Scientist: The target is a TNT domain-containing protein from Enterobacterales, possibly a single domain of it: MHNPSKWVDPFGLSGTSKVISDANSWNRFQARSAGGMFKSRTEAAKAYHLWKKQDWAALEKMMPPGSWPPNNGFVTVEHVVLQPGTKIDRYGGWLDKNGKFNDTGSFVAPAGASFESRALQQSALEKPYTVYEVIKPISAEGGSAIPWFGQPGMGMQYDFQKYGHNIQTLIDGKFIKKIP

The starting design is a 74-residue minibinder: MELTRAERRAEQRRRLEEAQRRFEEAERRFGEAVSRSDEAGFDQGENTRAVEGFFDANENYDDVEREFQEFFAQ

A model of the two together, with the target as the first chain:
């Protein structure tokens, strides 16, 4: 079994007390933070405590410039299911040499969210911008974006990676379609 | 002494809740040490105990959680 003790299924693990799940927040914080992001276990623990305090300025200051935020950029994280008809968007992907669109990213926002609320690097505006409509229900991690890259953040973001998806797999599986 | 399945489940849940309380207390102490390190340096003796306590409490929680999950996976 892959990572069975780390997964919380909001539809199947009823009865677990919130007290029991809070100790796992340190483990989840580490799991949602890029490998090698921290120089030491102690630095990771310091980052965890700054994240818990929501001291975003101190948290970003301890990271090398240009680093992605820890915890996959989430202030808090909930398991959500995006329903058919939901519109989401993303700055991401690229055109290959044949002009075909490719996107292996896993993060989206509710369609039309302000750029500043997404807490992205300014250079993200140079990437393709695409709006998608959800066709079949999609499990995701959802929550507010940590203020980062000089942006105020706090906009809703969804990440499909925990459930084995990126944009391309969602398109191929007909979970989403581009909206012109 | 033999325990029923229900009694073993209740005991494992209590152990997990206790491990969680230990972790939360160690987390609080570590947070205090982080706050103090801006004044005195993070690797001072009192901070060392807080660091070790946080990691020890997390390892204990992981051990107890693993036992809990393995118990209910069989």
């Amino acid at each position: 079994m892959h990572n069975p003790s780390k997964w919380v299924d909001p539809f199947g693990l009823s009865g677990t007390s919130k007290v029991i799940s809070d100790a796992n927040s340190w483990n989840r914080f580490q799991a949602r933070s890029a490998g090698g992001m921290f120089k030491s276990r102690t630095e990771a623990a310091k980052a965890y405590h700054l994240w818990k305090k929501q001291d975003w300025a101190a948290l970003e200051k301890m990271m090398p410039p240009g680093s992605w935020p820890p915890n996959n950029g989430f202030v808090t994280v909930e398991h959500v299911v995006l329903q058919p008809g939901t519109k989401i968007d993303r700055y991401g992907g690229w055109l290959d040499k044949n002009g075909k669109f490719n996107d292996t990213g896993s993060f989206v926002a509710p369609a039309g969210a302000s750029f500043e609320s997404r807490a992205l690097q300014q250079s993200a505006l140079e990437k393709p911008y695409t709006v998608y409509e959800v066709i079949k229900p999609i499990s995701a991690e959802g929550g507010s974006a940590i203020p980062w890259f000089g942006q105020p953040g706090m906009g809703m973001q969804y990440d499909f990676q925990k459930y084995g998806h990126n944009i391309q797999t969602l398109i191929d599986g007909k979970f989403i379609k581009k909206i012109p | 002494m033999e325990l029923t399945r229900a009694e073993r489940r209740a005991e494992q849940r209590r152990r997990l809740e206790e491990a969680q309380r230990r972790f939360e207390e160690a987390e609080r102490r570590f947070g205090e040490a982080v706050s103090r390190s801006d004044e005195a340096g993070f690797d001072q003796g009192e901070n060392t105990r807080a660091v070790e306590g946080f990691f020890d409490a997390n390892e204990n929680y992981d051990d107890v959680e693993r036992e809990f999950q393995e118990f209910f996976a069989q």

How does it sit?

Colleague: Two binder helices lie against the target. On the first, Phe23 meets target Trp26, and Glu27 hydrogen-bonds to target Tyr48. On the second, Phe54, Phe55 and Asn58 gather around that same tryptophan, while Asn58, Asp62 and Glu65 hydrogen-bond to target Asn27 or Asn24. All structures and binding effects here are computed, so treat them as plausible estimates rather than measurements.

Scientist: Take that as the template. The first trial changes the binder with E27L and E65K, giving up the hydrogen bonds to target Tyr48 and Asn24. What happens?

Colleague: Predicted affinity decreases, and the binder has no reliable placement. Leucine cannot hydrogen-bond through its side chain and lysine reverses a charge, so either could be responsible.

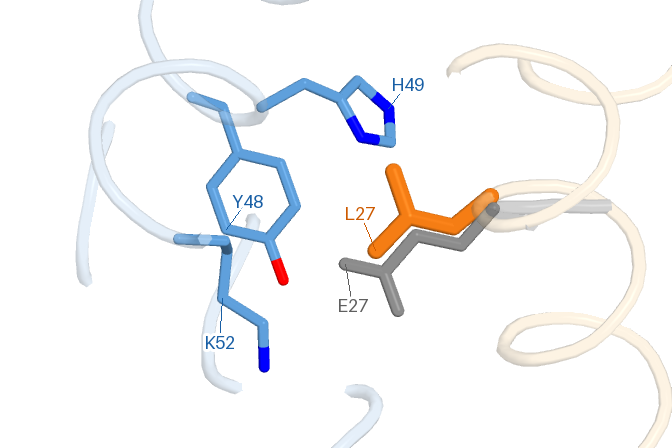
E27L overlaid on the template's pose near target Tyr48, His49 and Lys52, with the old side chain gray, the new orange and target residues blue. Each close-up shows one of several predicted models, with close polar atoms joined by dashes; the text counts only contacts that most of the models share.

Scientist: What about F54Y with D62K?

Colleague: Phe54 rests against target Trp26, Ala45 and Tyr48, and Asp62 hydrogen-bonds to target Asn27. Computed binding goes down, leaving the pose uncertain. A hydroxyl may be costly in that nonpolar patch, or lysine may disrupt the hydrogen bond.

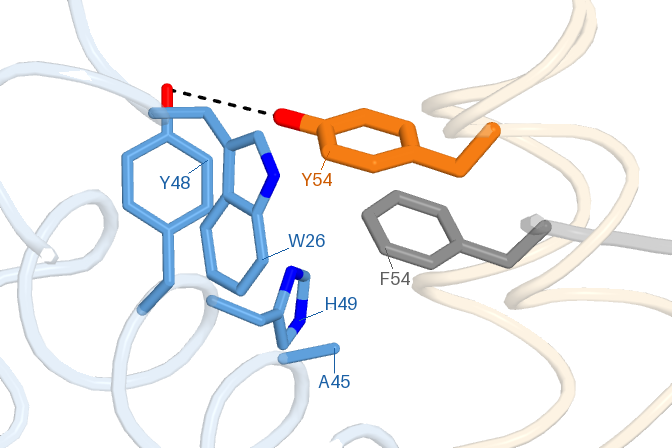
F54Y beside target Trp26, Ala45 and Tyr48.

Scientist: And F55Y with E65F? Phe55 touches target Trp26, Arg41 and Ala45, while Glu65 bonds to target Asn24.

Colleague: The modelled interaction gets stronger, making this the template. In a shifted pose, Tyr55 stays against target Trp26 and Arg41 and hydrogen-bonds to the arginine's backbone, while Phe65 grazes target Val19 through Asp22. Binder Phe23 and Asn58 pick up target Asn24, though binder Gln20 loses contacts. The tyrosine's bond plausibly helps, but neither change is isolated.

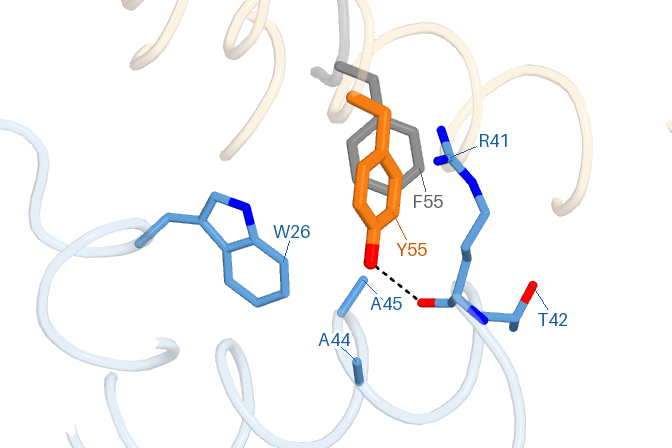
F55Y beside target Trp26, Arg41 and Ala45.

Scientist: Phe65 makes only that light contact. What does F65M do?

Colleague: Predicted affinity decreases. Methionine just brushes target Asn24. A rigid ring may suit this surface better than a flexible chain, though such faint contacts explain little.

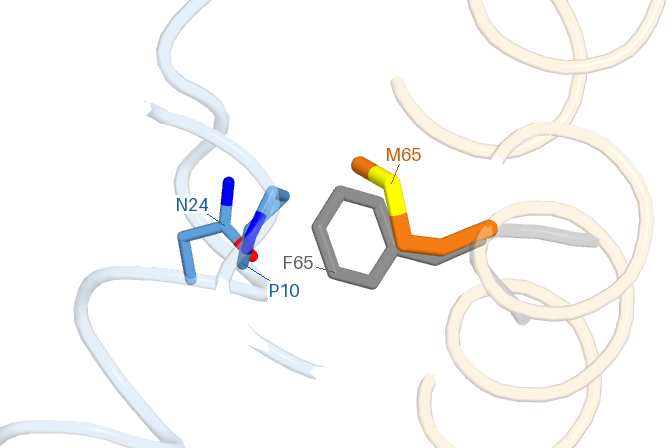
F65M near target Pro10 and Asn24, overlaid in the variant's pose.

Scientist: How about L16H and F71I? Leu16 skims target Val19, and Phe71 has no stable target partner.

Colleague: Computed binding goes down sharply, with no dependable pose. The old contacts don't account for this. Perhaps these hydrophobic residues help hold the binder's own helices together.

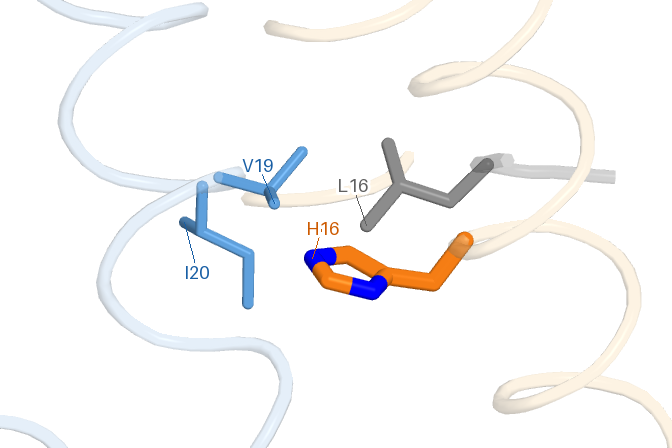
L16H near target Val19 and Ile20.

Scientist: Gln69 also lacks a lasting target contact. What comes of Q69I?

Colleague: The modelled interaction gets weaker. Ile69 hardly reaches target Trp7, and binder Phe23 loses target Asn24. In this pose, the added hydrophobic group seems to find little to cover.

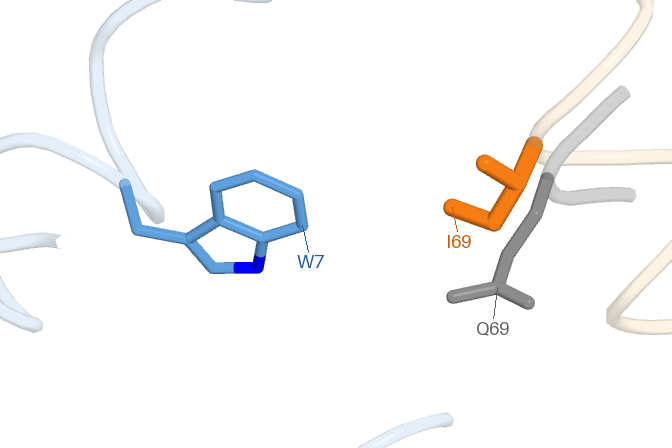
Q69I near target Trp7.

Scientist: Suppose Q12M, R13Y and G31E come together on the first helix.

Colleague: Gln12 has no consistent target partner, Arg13 grazes target Phe11, and Gly31 grazes target His49. With these changes, predicted affinity decreases. The binder shifts: Met12 stays unengaged, Tyr13 brushes target Leu13 and Thr16, and Glu31 leans on target His49. Those contacts may not repay the displacement, which separates binder Phe23 from target Asn24.

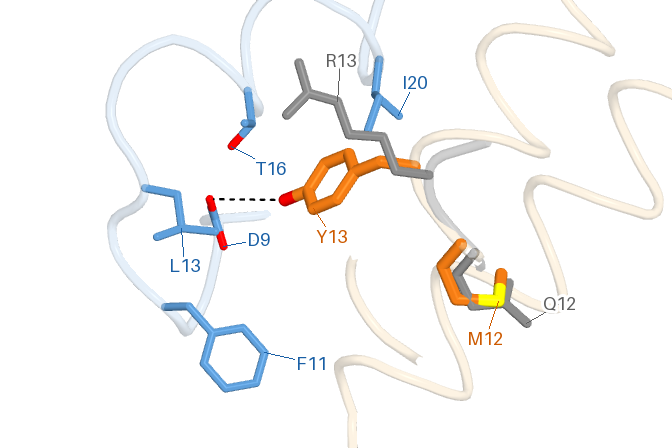
R13Y and Q12M with target Phe11, Leu13 and Thr16.

Scientist: What of S35D, Y61F and Q69I? Ser35 lightly touches target Lys53, Tyr61 lies against target Asn24, and Gln69 is unengaged.

Colleague: Computed binding goes up, and all three enter the template. Asp35 hydrogen-bonds to target His49 and forms a salt bridge with target Lys53. Phe61 covers target Ala23 and Asn24, and Ile69 meets target Val19. The pose shifts, bringing binder Asp62 and Arg66 onto target Ile20, and binder Phe65 onto target Ala23. Charge pairing and hydrophobic burial probably contribute. Q69I loses on its own, so either its effect depends on context or its companions outweigh it.

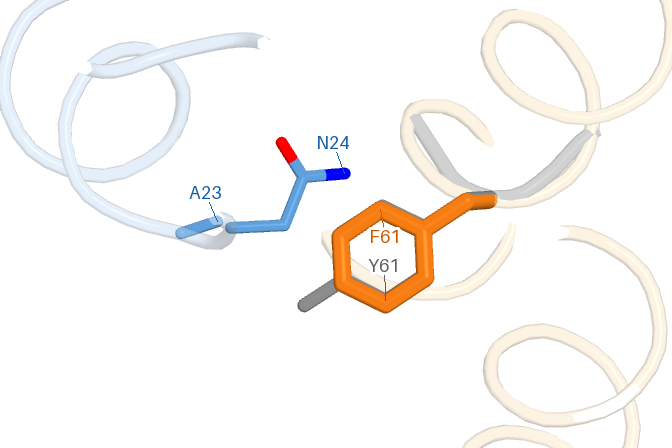
Y61F beside target Ala23 and Asn24, overlaid in the variant's pose.

Scientist: Now F23W and G31A. Phe23 contacts target Trp26, and the Gly31 backbone hydrogen-bonds to target His49.

Colleague: The modelled interaction gets much weaker. Trp23 lies on target Val19, Asp22 and Ala23 instead, and Ala31 merely skims target His49. Binder Gln20 and Glu24 gain contacts, but binder Glu27 comes off target Tyr48 and Lys52. Extra bulk at either position may push the first helix out of register.

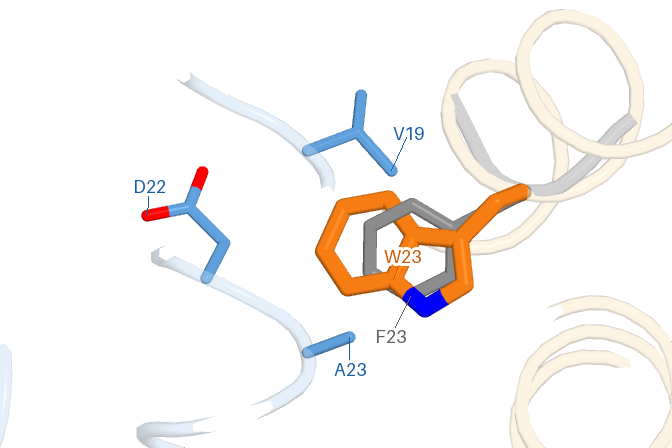
F23W with target Val19, Asp22 and Ala23, overlaid in the variant's pose.

Scientist: And D56P with F65V? Asp56 has no regular target contact, while Phe65 now covers target Val19, Ile20 and Ala23.

Colleague: Predicted affinity decreases greatly, and no trustworthy pose emerges. Proline probably disrupts the second helix, and valine may be too short to span that hydrophobic patch.

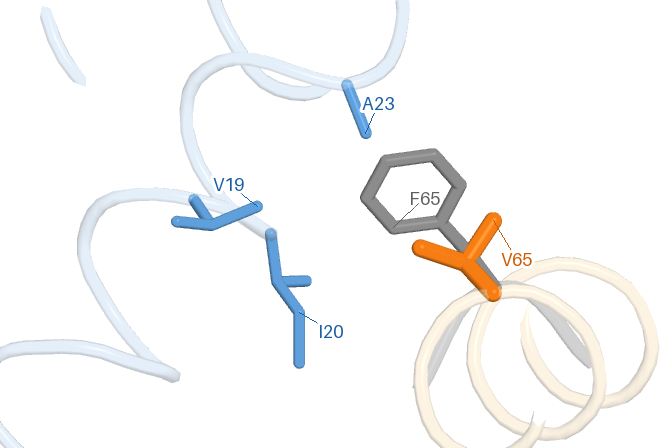
F65V overlaid on the template's pose near target Val19, Ile20 and Ala23.

Scientist: What happens with N58M and E59Y?

Colleague: Asn58 hydrogen-bonds to target Asn24 and Asn27 and touches target Trp26; Glu59 has no steady partner. Computed binding goes down steeply. Met58 keeps only the tryptophan contact, and Tyr59 finds none. As the binder moves, its Glu27, Phe61 and Asp62 also lose interactions. The asparagine's amide, both a hydrogen-bond donor and acceptor, likely helps align the helices on the target.

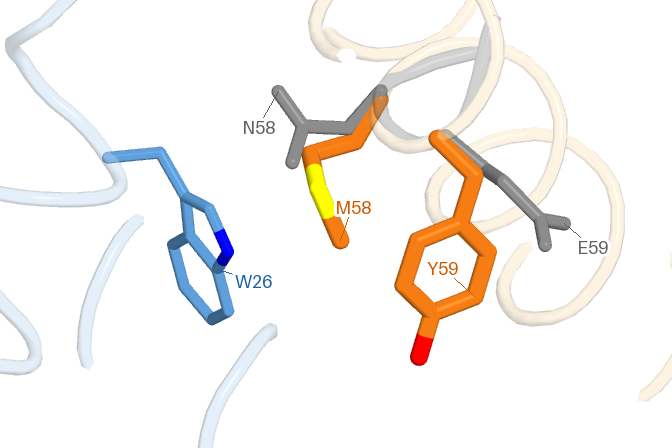
N58M and E59Y with target Trp26, overlaid in the variant's pose.

Scientist: Consider F23I with F54Q. Both rings touch target Trp26, and Phe54 also meets target Ala45 and Tyr48.

Colleague: The modelled interaction becomes far weaker, without a settled placement. Replacing flat rings with a branched chain and a polar amide probably dismantles the aromatic cluster around the tryptophan.

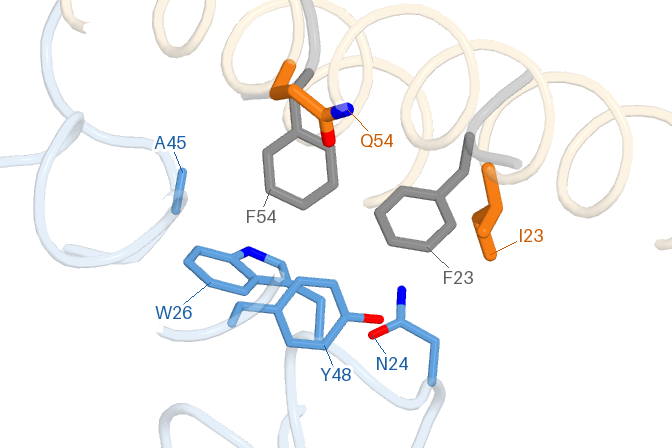
F54Q and F23I overlaid on the template's pose near target Trp26, Ala45 and Tyr48.

Scientist: What about F23L alone, changing just one ring against target Trp26?

Colleague: There is a large decrease in predicted affinity. Leu23 holds no lasting target contact. The shifted binder gains contacts through Gln20 and Phe72, but its Glu27 and Asn58 lose their hydrogen bonds. This isolates position 23 and suggests that hydrophobicity is insufficient without the phenyl ring's reach and shape.

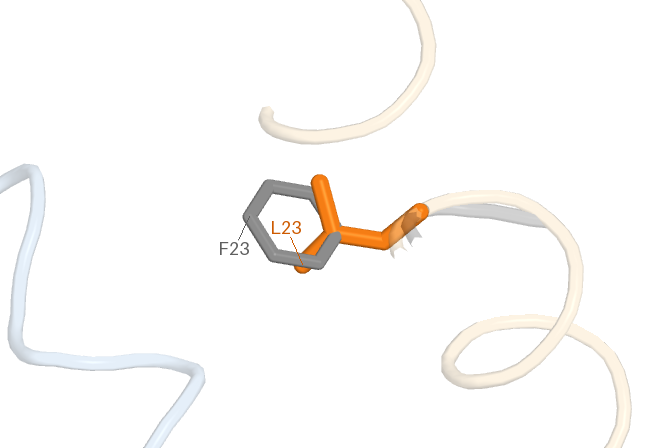
F23L overlaid in the variant's pose, with no target residue near enough to draw.

Scientist: How do E27Y, D35H and N58G fare?

Colleague: Glu27 bonds to target Tyr48 and Lys52, Asp35 to target His49 and Lys53, and Asn58 to target Asn24 and Asn27. Computed binding goes down a long way, and the pose is unresolved. Removing the acids facing the lysines probably hurts, as may swapping the amide for helix-loosening glycine, but their shares can't be separated.

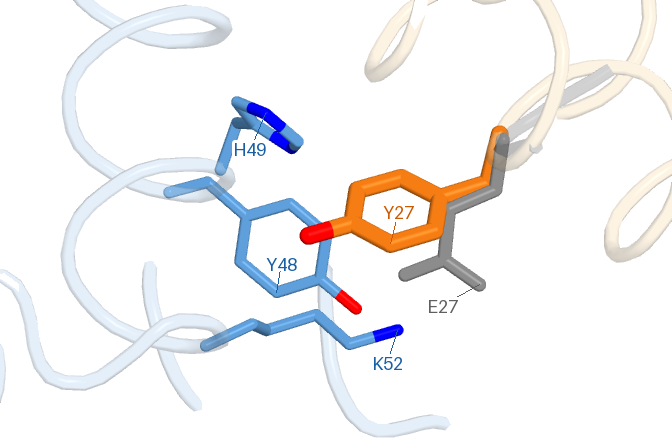
E27Y overlaid on the template's pose near target Tyr48, His49 and Lys52.

Scientist: And E27F, V34L and F54Y? Glu27 has those same partners, Val34 touches target His49, and Phe54 meets target Trp26, Ala45 and Tyr48.

Colleague: Predicted affinity decreases markedly, with no reliable geometry to inspect. The lost salt bridge or a buried hydroxyl could explain it. Both trials containing F54Y lose, though neither tests it alone.

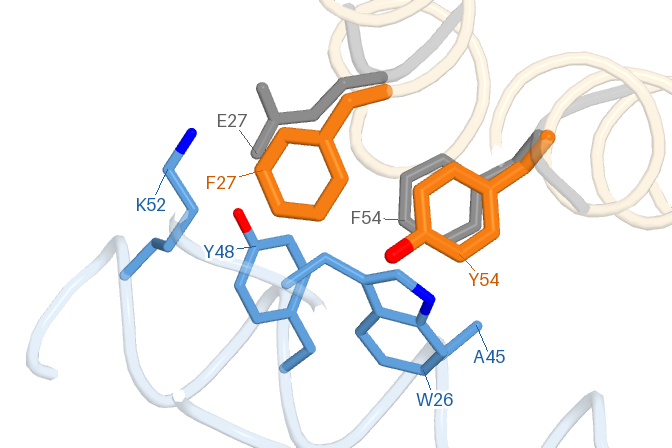
F54Y and E27F overlaid on the template's pose near target Trp26, Tyr48 and Lys52.

Scientist: Phe30 sits against target Ala45 and Lys46. What does F30L do?

Colleague: Predicted affinity increases, and Leu30 joins the template. It keeps only the alanine contact. Binder Val51 now reaches target Ala45 as binder Phe54 leaves it, and binder Asp35 settles against target His49. The smaller side chain may let its neighbours fit more closely.

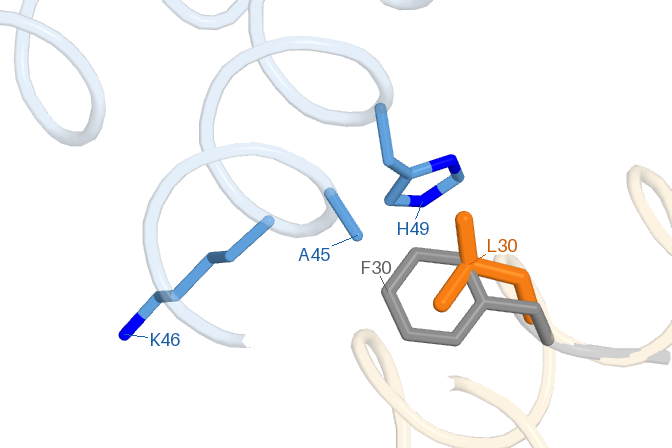
F30L beside target Ala45, Lys46 and His49.

Scientist: What about Y55D? Tyr55 lies against target Trp26 and Arg41, bonding to the latter's backbone.

Colleague: The modelled interaction gets much weaker. In a shifted pose, Asp55 hydrogen-bonds to target Trp26 and forms a salt bridge with target Arg41. These apparently cannot replace the ring's broad contact, perhaps because stripping water from a charge is costly.

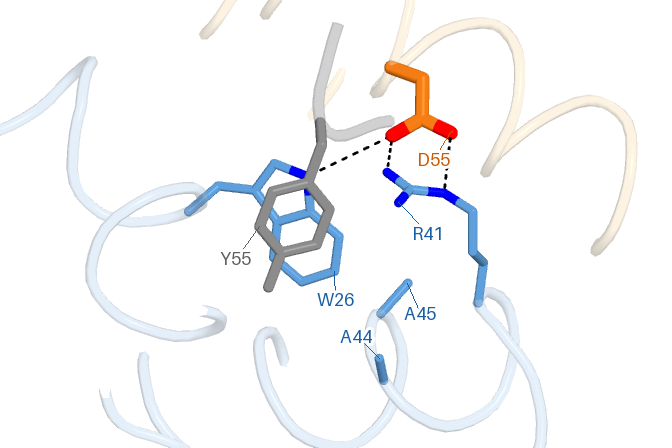
Y55D beside target Trp26 and Arg41.

Scientist: And V51G, N60E and I69M? Val51 touches target Arg41, Thr42 and Ala45, Asn60 has no stable partner, and Ile69 meets target Val19.

Colleague: Computed binding goes down heavily. Gly51 and Glu60 make no persistent target contact, Met69 only grazes target Val19, and binder Asp35 no longer nestles against target His49 as the pose shifts. Lost hydrophobic contact toward both ends of the second helix is a likely cause.

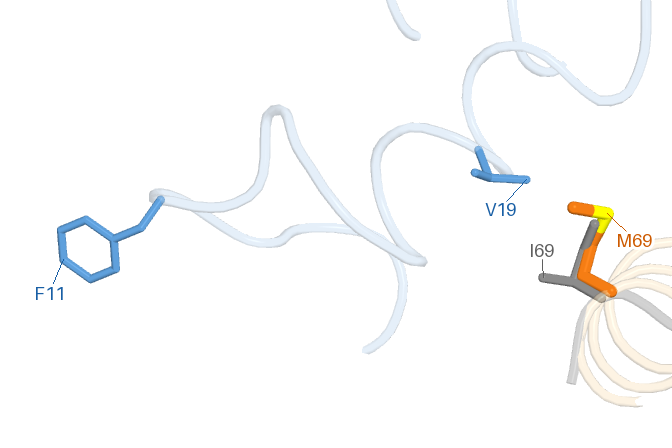
I69M near target Phe11 and Val19.

Scientist: Which design is best overall?

Colleague: The template carrying F30L, S35D, F55Y, Y61F, E65F and Q69I. Its interface is confidently modelled, and its predicted affinity is far above the start's: MELTRAERRAEQRRRLEEAQRRFEEAERRLGEAVDRSDEAGFDQGENTRAVEGFYDANENFDDVFREFIEFFAQ

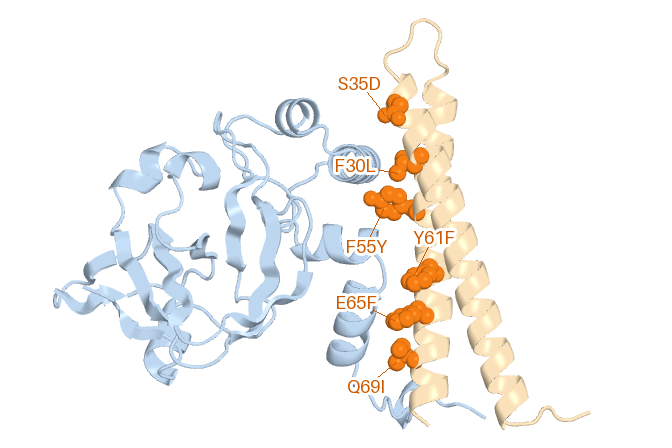
The final complex, with the target pale blue, the binder pale orange and side chains differing from the start as orange spheres.

Scientist: So what does this target want from a binder?

Colleague: The predictions favor aromatic rings around target Trp26: binder Phe23, Phe54 and Tyr55, the last also bonding to the backbone of target Arg41. Beside them, they favor binder Asn58 bonding to target Asn24 and Asn27, with binder Asp62 sharing the latter. Acids suit binder positions 27 and 35, facing target Tyr48 and Lys52, and target His49 and Lys53, respectively.

Hydrophobic binder Phe61, Phe65 and Ile69 cover the target's Val19, Ile20 and Ala23 strip, while the more compact binder Leu30 and Val51 fit around target Ala45. Single changes support the choices at binder positions 23, 30, 55 and 65; the others rest largely on contacts and combined changes.

The predictions disfavor trading the central rings for aliphatic or charged groups, even when a salt bridge appears. More tentatively, they argue against extra bulk at binder positions 23 and 31, removing the polar anchors, and introducing proline or glycine into the second helix.